# Side-chain requirements of a nanobody site on TfoX

A largely helical site on the competence protein TfoX posed a mixed chemical problem. Exposed phenylalanine, leucine and methionine side chains lay among glutamates, lysines and arginines, so a binder had to cover nonpolar surface while accommodating charges of both signs. The starting binder was a 125-residue nanobody (VHH).

Target sequence, possibly a single domain of the protein: MKLSELPNIGKTLEQKLLNAGITSHEQLSETGAENTFLRLEIEDESACYNMLCALEGAIQGIRWHQLSKERKDELKEFLRLKRM

Starting nanobody: QVQLVETGGGLVQTGGSLRLSCKASGRGFIIDIMGWFRQAPGKERDFVAKILWSDSGTTYADSVKGRFTISRDNASNMVYLLMNNLKPEDTAVYYCAALVEDPDSEGRQRFKVYWGQGTQVTVSS

A model of the two together, with the target as the first chain:
Amino acid sequence: MKLSELPNIGKTLEQKLLNAGITSHEQLSETGAENTFLRLEIEDESACYNMLCALEGAIQGIRWHQLSKERKDELKEFLRLKRM
Amino acid sequence: QVQLVETGGGLVQTGGSLRLSCKASGRGFIIDIMGWFRQAPGKERDFVAKILWSDSGTTYADSVKGRFTISRDNASNMVYLLMNNLKPEDTAVYYCAALVEDPDSEGRQRFKVYWGQGTQVTVSS
């Protein structure tokens, strides 16, 4: 199954994941949304909260707007502290 | 769960110094970042300083560079903020924050931010 067949992952994000050494849903899940985001951020200055939510949703198999409020808040706080 | 407890706040005159401490305690956590924020009355919580646990890299807000120093003690899970040359505008409640890794039950890596309850710093003229 291609990464781009997961929710929230289009062809552009799929290519970025492949370039970062993430090639499967299982690998994406084991790496986690936050660590995957940090790999992608190295070469993508546009990496943002929406991408972080897209990755988490893809891991869970749901659209990102269906993420729980609690998980969305965790990701937002993670990004805030990392980027300060 | 991680708990953060700040100490070292108080009243000091302009030009004085204070050292804040924060201890992280709990079960099964791995610190990624610890840092300090502050909130003056009627203002939003502002970044002060952070330290990366991996390599001791530090970042400071422009308003405190050269006056404040963040440091850590890995063995005790402590972070410190040495505040020198204090000014009335440094008056605020100072909060410790920690970003920690805590893999979930399925082995997925997740990150969570914890906050302390704050310690008051008051700098008089």

Nothing here was measured: both the structures and the statements about binding came from computation. Residues were numbered sequentially along each chain, without an antibody numbering scheme.

In the starting model, the nanobody's CDR1 and CDR2 loops and its framework residues Phe37 and Phe47 met the target's C-terminal stretch, from Leu81 to Met84. CDR3 reached across the rest of the site. A script chose the mutations, all in the nanobody, and each mutant was built on and compared with the current lead, the best design up to that point. Mutations were carried forward only when a mutant replaced that lead.

## The CDR3 contact surface

The first mutant changed arginine 108 to tyrosine, at a CDR3 position that rested against the target's Ser29. Predicted affinity decreased sharply, and the complex could not be modelled reliably. Replacing a flexible cation with a rigid ring may have been unfavorable so near the target's acidic Glu30.

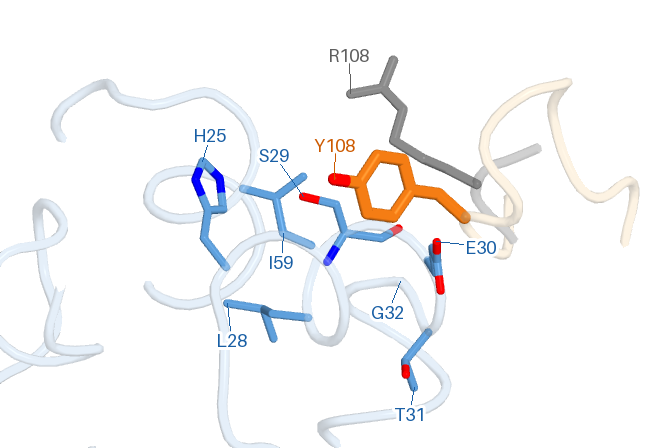
Arginine 108 to tyrosine, overlaid on the lead's pose near target Ser29, Glu30 and Ile59, with the old side chain in gray, the new one in orange and target residues in blue. Only one of the repeated predictions is pictured each time, with dashes for its possible hydrogen bonds; a bond that most other predictions lack is treated as absent in the text.

The next mutant combined leucine 99 to threonine, glutamine 109 to arginine and arginine 110 to lysine. Leu99 had lain against the target's Phe78, Leu81 and Lys82, while Gln109 had grazed the stretch from Glu30 to Asn35. Arg110 had formed a salt bridge with target Glu56 and leaned on Arg71, despite their like charges. The result was a large decrease in predicted affinity, with no dependable binding geometry. A small polar threonine would be a poor cover for nonpolar surface, but the mutations could not be judged separately.

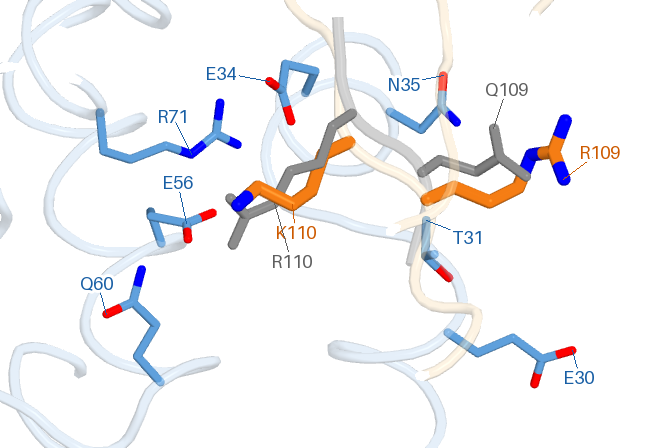
Arginine 110 to lysine and glutamine 109 to arginine, with target residues including Glu30, Glu34, Glu56 and Arg71.

Glutamate 101, which only brushed the target's Asn35, was then changed to arginine. Predicted affinity decreased steeply, and the nanobody's placement became uncertain. So faint a contact did not readily explain the loss, although the charge reversal may have disturbed a loop that already carried several basic residues.

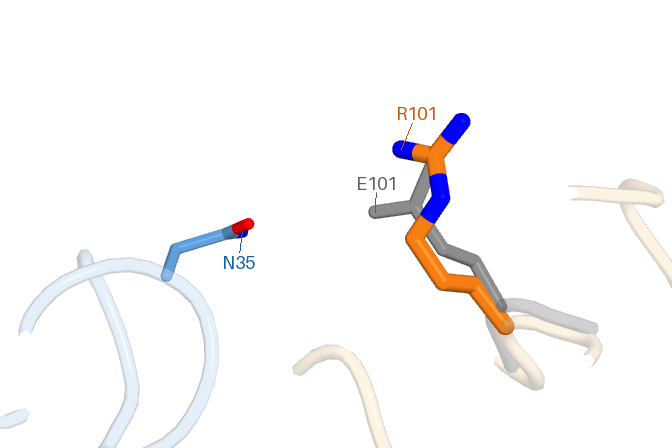
Glutamate 101 to arginine, overlaid on the lead's pose beside target Asn35.

Another mutant changed phenylalanine 111 to leucine. The ring had contacted the target's Glu34, Asn35 and Phe78, and the residue's backbone had hydrogen-bonded to Glu34. A large decrease in predicted affinity followed, and no trustworthy complex emerged. Leucine preserved hydrophobicity, which suggested that the size and flat shape of the ring mattered where these target helices met.

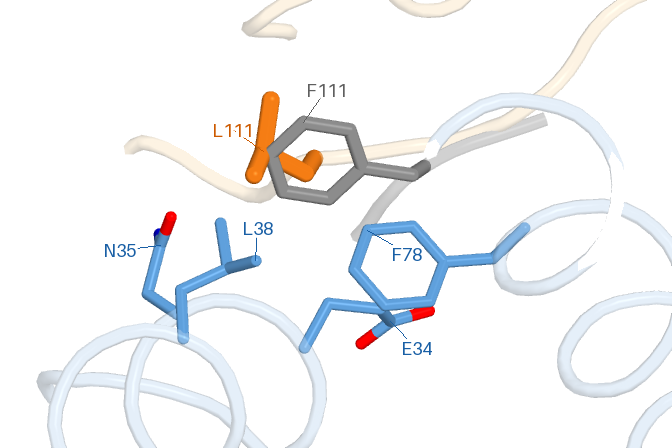
Phenylalanine 111 to leucine, with target Glu34, Asn35, Leu38 and Phe78.

Leucine 99 to isoleucine, glutamate 101 to valine and valine 113 to threonine were introduced together. On the target, Leu99 had touched Phe78, Leu81 and Lys82, Glu101 had skimmed Asn35, and Val113 had sat against Glu77 and Leu81. Predicted affinity decreased. Ile99 kept the same partners, but Val101 had no persistent contact and Thr113 only grazed Phe78 and Leu81. The nanobody shifted, bringing its Phe37 onto target Glu77 and its Glu44 into a salt bridge with Lys69, though close to the like-charged Asp73. Its Arg110 lost both Glu56 and Arg71, so the new framework contacts apparently did not repay what CDR3 had given up.

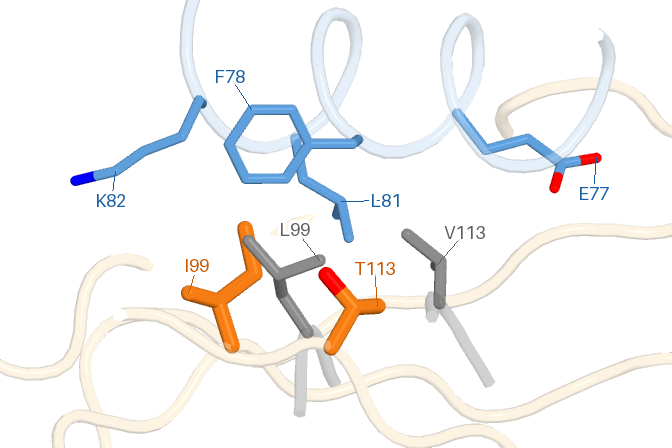
Leucine 99 to isoleucine and valine 113 to threonine, with target Glu77, Phe78, Leu81 and Lys82.

Glycine 107, a CDR3 residue with no lasting target contact, was changed to tyrosine. This mutation decreased predicted affinity. The tyrosine found no partner either, although the nanobody's Phe37 gained contact with target Arg80. The contacts did not account for the decrease, but glycine may have allowed a backbone bend that tyrosine disfavored.

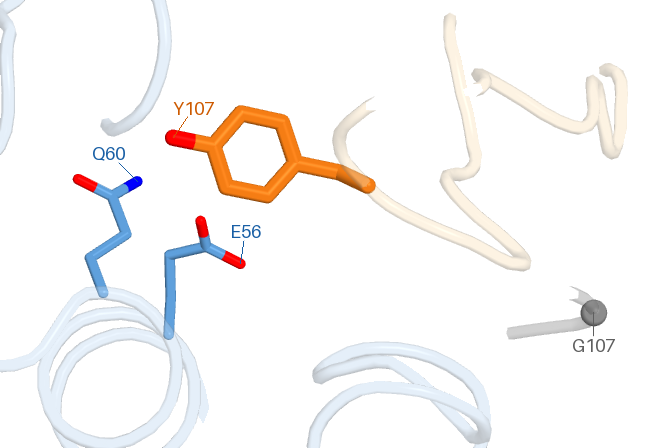
Glycine 107 to tyrosine near target Glu56 and Gln60, with the lead overlaid on the mutant's pose.

## CDR2 and the target's C-terminus

One mutant joined lysine 50 to serine and threonine 59 to tryptophan, both in CDR2, with valine 113 to alanine. Lys50 had hydrogen-bonded to the target backbone at Leu81, Lys82 and Met84 and had lain against Met84, which Thr59 touched lightly. Val113 had contacted target Glu77 and Leu81. Predicted affinity decreased greatly, and the model gave no reliable docking arrangement. A lysine suits the exposed carbonyl oxygens at the end of a helix, and serine was probably too short to reach them, though the other mutations may also have contributed.

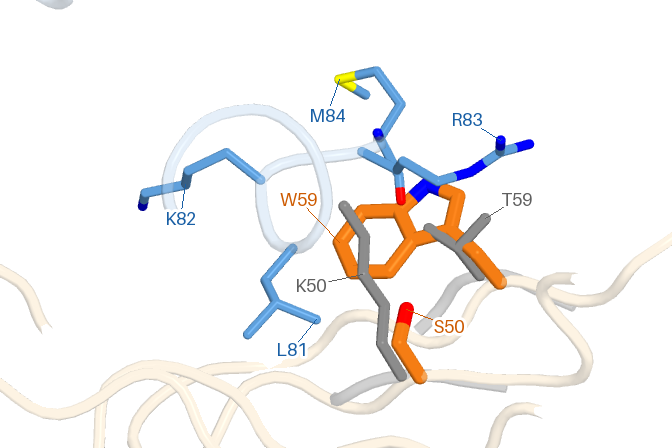
Lysine 50 to serine and threonine 59 to tryptophan, with target residues Leu81 to Met84.

## The polar side of the site

Arginine 110, the partner of target Glu56 and neighbor of Arg71, was next changed to aspartate. The decrease in predicted affinity was large, and the binding mode was left unresolved. An acid might have complemented Arg71, but the short aspartate could not reproduce arginine's reach and would probably have been repelled by the surrounding target glutamates.

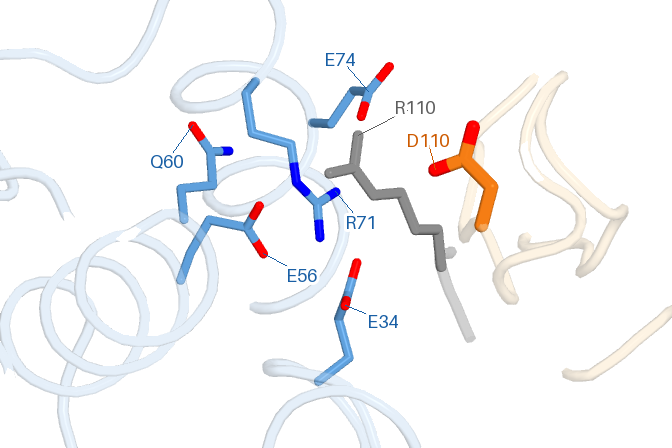
Arginine 110 to aspartate, overlaid on the lead's pose among target Glu34, Glu56, Arg71 and Glu74.

The adjacent mutation was glutamine 109 to proline. The glutamine had made only glancing contact with the target's Glu30, Thr31, Gly32, Glu34 and Asn35. Predicted affinity increased, and this mutant became the current lead. Pro109 sat firmly against Glu30 and Thr31. Its compact ring plausibly fitted this surface better, while restricting the backbone beside the nanobody's Arg110 and Phe111.

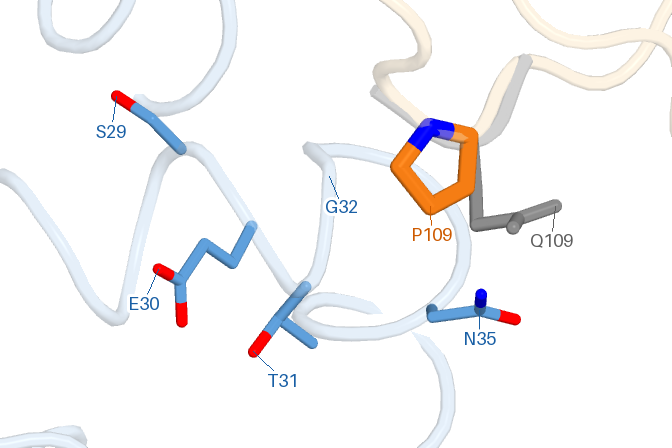
Glutamine 109 to proline, with target Ser29, Glu30, Thr31, Gly32 and Asn35.

## The patch around target Phe78 and Asn35

On the Pro109 lead, leucine 99 to phenylalanine, phenylalanine 111 to methionine and valine 113 to phenylalanine were combined. The original side chains had together covered the target's Phe78 and Leu81 and their neighbors, with Phe111 also engaging Glu34 and Asn35. Predicted affinity decreased substantially. Phe99 additionally reached target Leu38, and Phe113 contacted Glu34, Phe78 and Leu81 and made a backbone hydrogen bond to Asn35. Met111, however, only brushed Asn35 and Leu38. The nanobody moved, its Pro109 left target Thr31, and its Arg110 approached the like-charged Arg39. Redistributing the aromatic bulk seemed to have displaced the loop from a better fit.

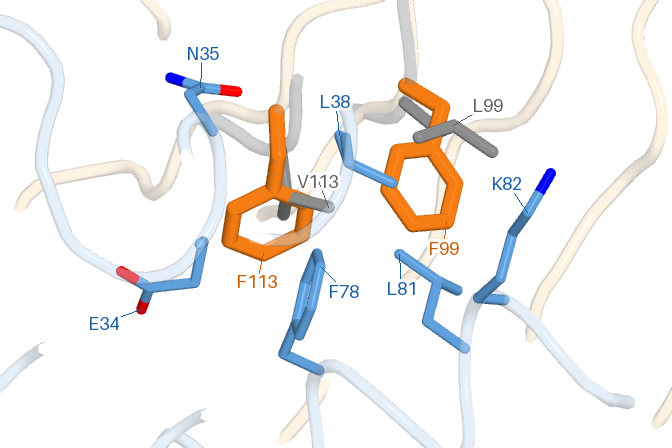
Leucine 99 to phenylalanine and valine 113 to phenylalanine near target Leu38, Phe78 and Leu81, with the lead overlaid on the mutant's pose.

A chemically conservative set comprised leucine 99 to isoleucine, glutamate 101 to aspartate and phenylalanine 111 to tyrosine. Leu99 and Phe111 had shared the target's Phe78, Phe111 had hydrogen-bonded through its backbone to Glu34, and Glu101 had lightly touched Asn35. Together they brought a large decrease in predicted affinity. Ile99 retained its partners and Asp101 had none. Tyr111 lay against target Leu38 and Lys82, with its backbone bonded to Asn35 instead. In the shifted complex, the nanobody's Phe37 and Lys50 no longer rested on target Met84, and Pro109 lost Thr31. The added hydroxyl may have been hard to accommodate, but its effect was not isolated.

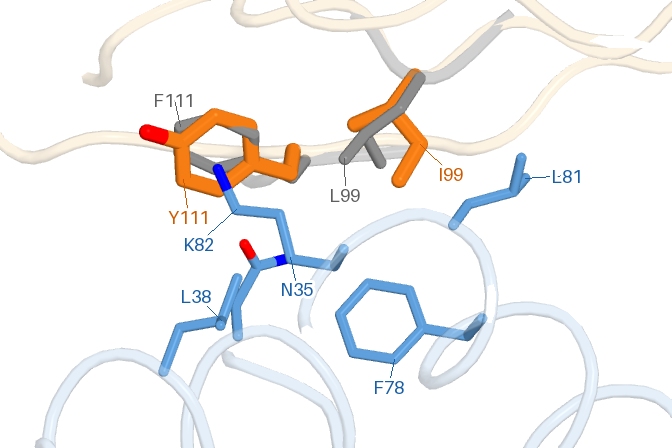
Phenylalanine 111 to tyrosine and leucine 99 to isoleucine near target Asn35, Leu38, Phe78 and Lys82, with the lead overlaid on the mutant's pose.

Glutamate 101 to threonine was tested alone, again at the marginal contact with target Asn35. Predicted affinity decreased. Thr101 made no stable contact, and Pro109 lost target Thr31, while the nanobody's Phe37 and Arg45 picked up Arg80. Like valine and aspartate before it, threonine did not engage Asn35. Taken with the arginine mutant, this suggested that both glutamate's length and its charge were useful.

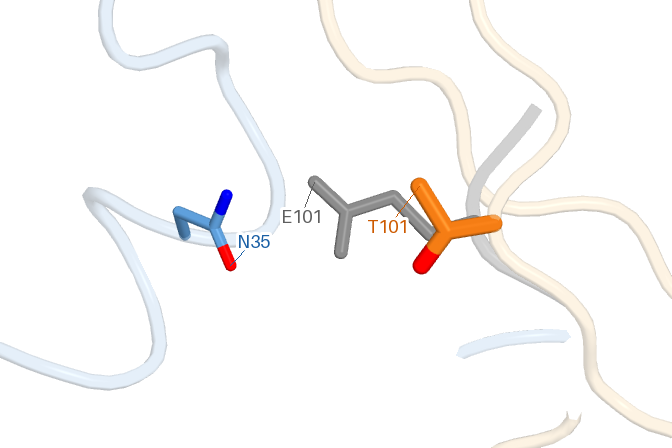
Glutamate 101 to threonine beside target Asn35.

## The edges of the interface

Arginine 108 to tyrosine was revisited on the Pro109 lead, where the arginine lightly touched the target's Ser29 and Ile59. The mutation decreased predicted affinity, though less severely than in the starting design. Tyr108 settled against Ser29, but this contact apparently did not replace the arginine's charge or flexibility. Pro109 may have made the loop more tolerant of the ring.

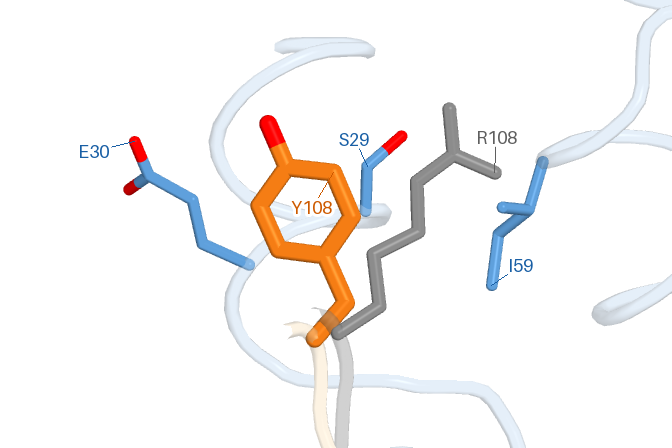
Arginine 108 to tyrosine, with target Ser29, Glu30 and Ile59.

In CDR2, lysine 50 was changed to arginine. In this lead the lysine hydrogen-bonded to the backbone of target Leu81 and Met84 and lay against Met84. Predicted affinity decreased sharply. Arg50 made the same contacts, so they offered no explanation. The broad guanidinium group may have fitted the end of the target chain less well than lysine's compact amine.

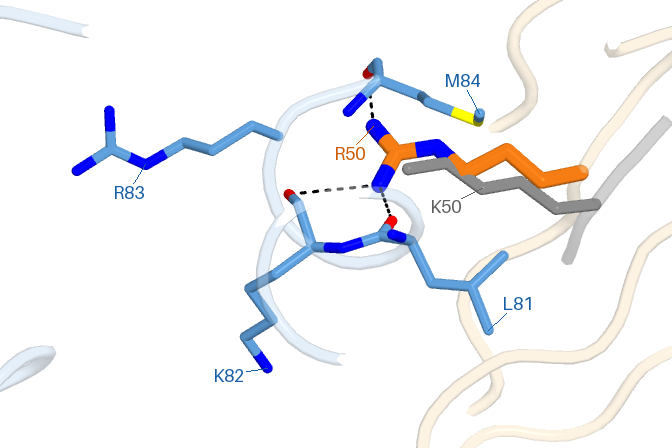
Lysine 50 to arginine, with target Leu81, Lys82, Arg83 and Met84.

A further mutant carried aspartate 32 to threonine in CDR1, threonine 59 to serine in CDR2 and arginine 108 to tryptophan in CDR3. Asp32 had formed a salt bridge with the target's Lys82, Thr59 had grazed Met84, and Arg108 had brushed Ser29 and Ile59. There was a large decrease in predicted affinity, and the nanobody could not be placed with confidence. Removing the salt bridge and putting another ring at position 108 were both plausible causes.

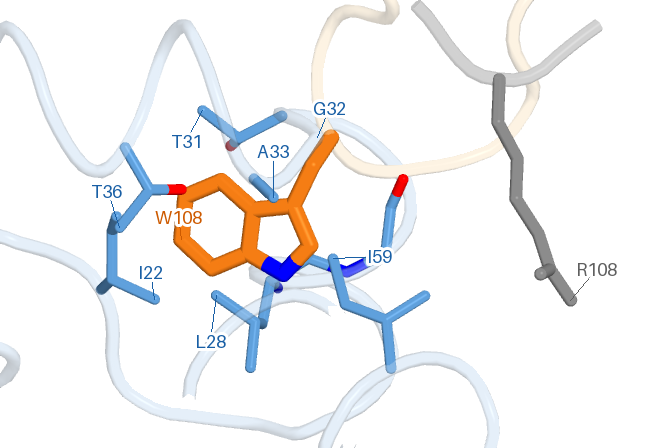
Arginine 108 to tryptophan, overlaid on the lead's pose near target Leu28, Ser29, Thr31 and Ile59.

Arginine 110 to lysine was then examined by itself, at the position that paired with target Glu56 and leaned on Arg71. Predicted affinity decreased steeply. Lys110 stayed against Arg71 but lost the salt bridge, keeping the repulsion without the compensating attraction. Since neither lysine nor aspartate had served, the position appeared to need arginine's long reach and guanidinium group.

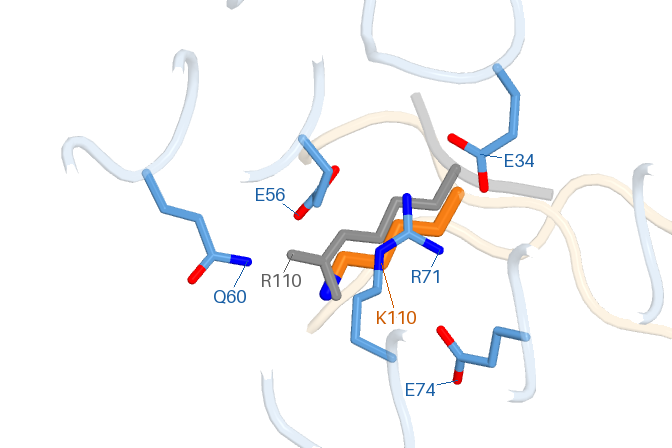
Arginine 110 to lysine, with target Glu34, Glu56, Arg71 and Glu74.

## The outer CDR3 loop and CDR1

Aspartate 102, which had no persistent contact with the target, was changed to isoleucine. Predicted affinity increased, and the mutation joined Pro109 in the current lead. Ile102 did not touch the target either, but the nanobody's Glu101 now hydrogen-bonded to target Asn35, and its Lys112 formed a salt bridge with Glu74. The benefit was probably indirect, through a change in loop shape or the removal of a negative charge near an acidic surface.

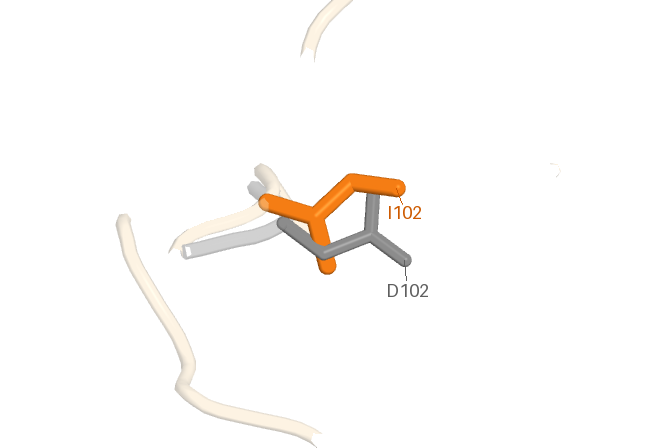
Aspartate 102 to isoleucine, with no target residue close enough to be drawn.

Isoleucine 33 to leucine in CDR1 was combined with proline 103 to arginine and valine 113 to threonine in CDR3. Ile33 had rested on the target's Lys82, Pro103 had lacked a steady partner, and Val113 had contacted Glu77 and Leu81. An increase in predicted affinity made this mutant the current lead. Leu33 lay against target Leu81, Arg103 grazed Glu30, and Thr113 kept valine's partners. The nanobody's Arg108 also settled on target Ile59, and Arg110 gained a salt bridge with Glu74. A leucine pairing and extra positive charge near the glutamates could both have helped, but no single mutation could be credited. Thr113 had also appeared in an earlier mutant with decreased predicted affinity, so its own value remained unclear.

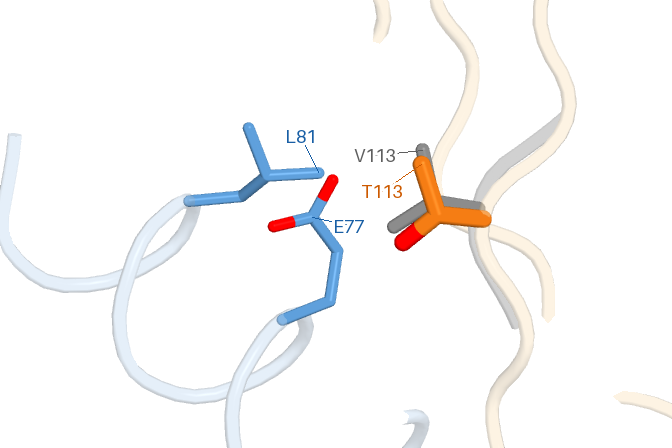
Valine 113 to threonine, with target Glu77 and Leu81.

## Requirements of the TfoX site

That last mutant was the best design overall. It differed from the start at Leu33, Ile102, Arg103, Pro109 and Thr113, had a confidently modelled interface, and showed a large increase in predicted affinity over the starting nanobody.

Final nanobody: QVQLVETGGGLVQTGGSLRLSCKASGRGFIIDLMGWFRQAPGKERDFVAKILWSDSGTTYADSVKGRFTISRDNASNMVYLLMNNLKPEDTAVYYCAALVEIRDSEGRPRFKTYWGQGTQVTVSS

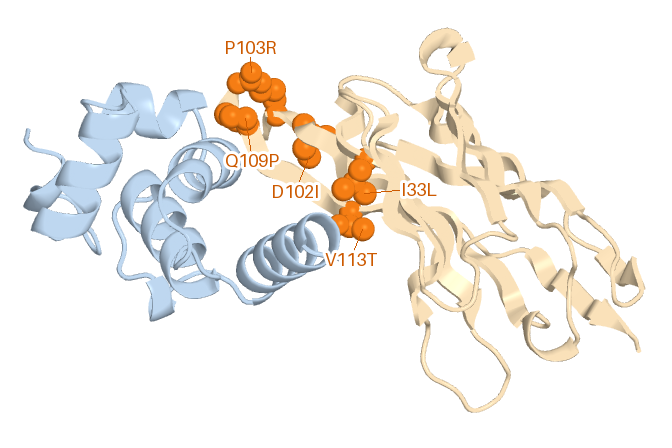
The final complex, with the target in pale blue, the nanobody in pale orange and the side chains that differ from the start as orange spheres.

The predictions favored a closely fitted nonpolar center. The nanobody's Leu99 and Phe111 covered target Phe78, with Phe111 also bonding through its backbone to Glu34. Leu33, Phe37 and Phe47 covered target Leu81 and Met84, and a modest side chain at 113, valine or threonine, fitted between Glu77 and Leu81.

Around that center, the models preferred specific polar groups. Lysine at nanobody position 50 bound the target's C-terminal backbone, Asp32 paired with Lys82, and Glu101 reached Asn35. Arginine at 110 paired with a target glutamate, Glu56 at the start and Glu74 in the final model, where Lys112 joined it. Arginine was also favored at 108, proline at 109 against target Glu30 to Gly32, and isoleucine over aspartate at the noncontacting position 102.

The predictions argued against aromatic rings at nanobody positions 107 and 108, shorter or positive side chains at 101, and combinations that shifted the nanobody toward new framework contacts at the expense of CDR3. They also disfavored seemingly mild exchanges at the anchoring positions: lysine 50 to arginine, arginine 110 to lysine and phenylalanine 111 to leucine each caused a large decrease in predicted affinity.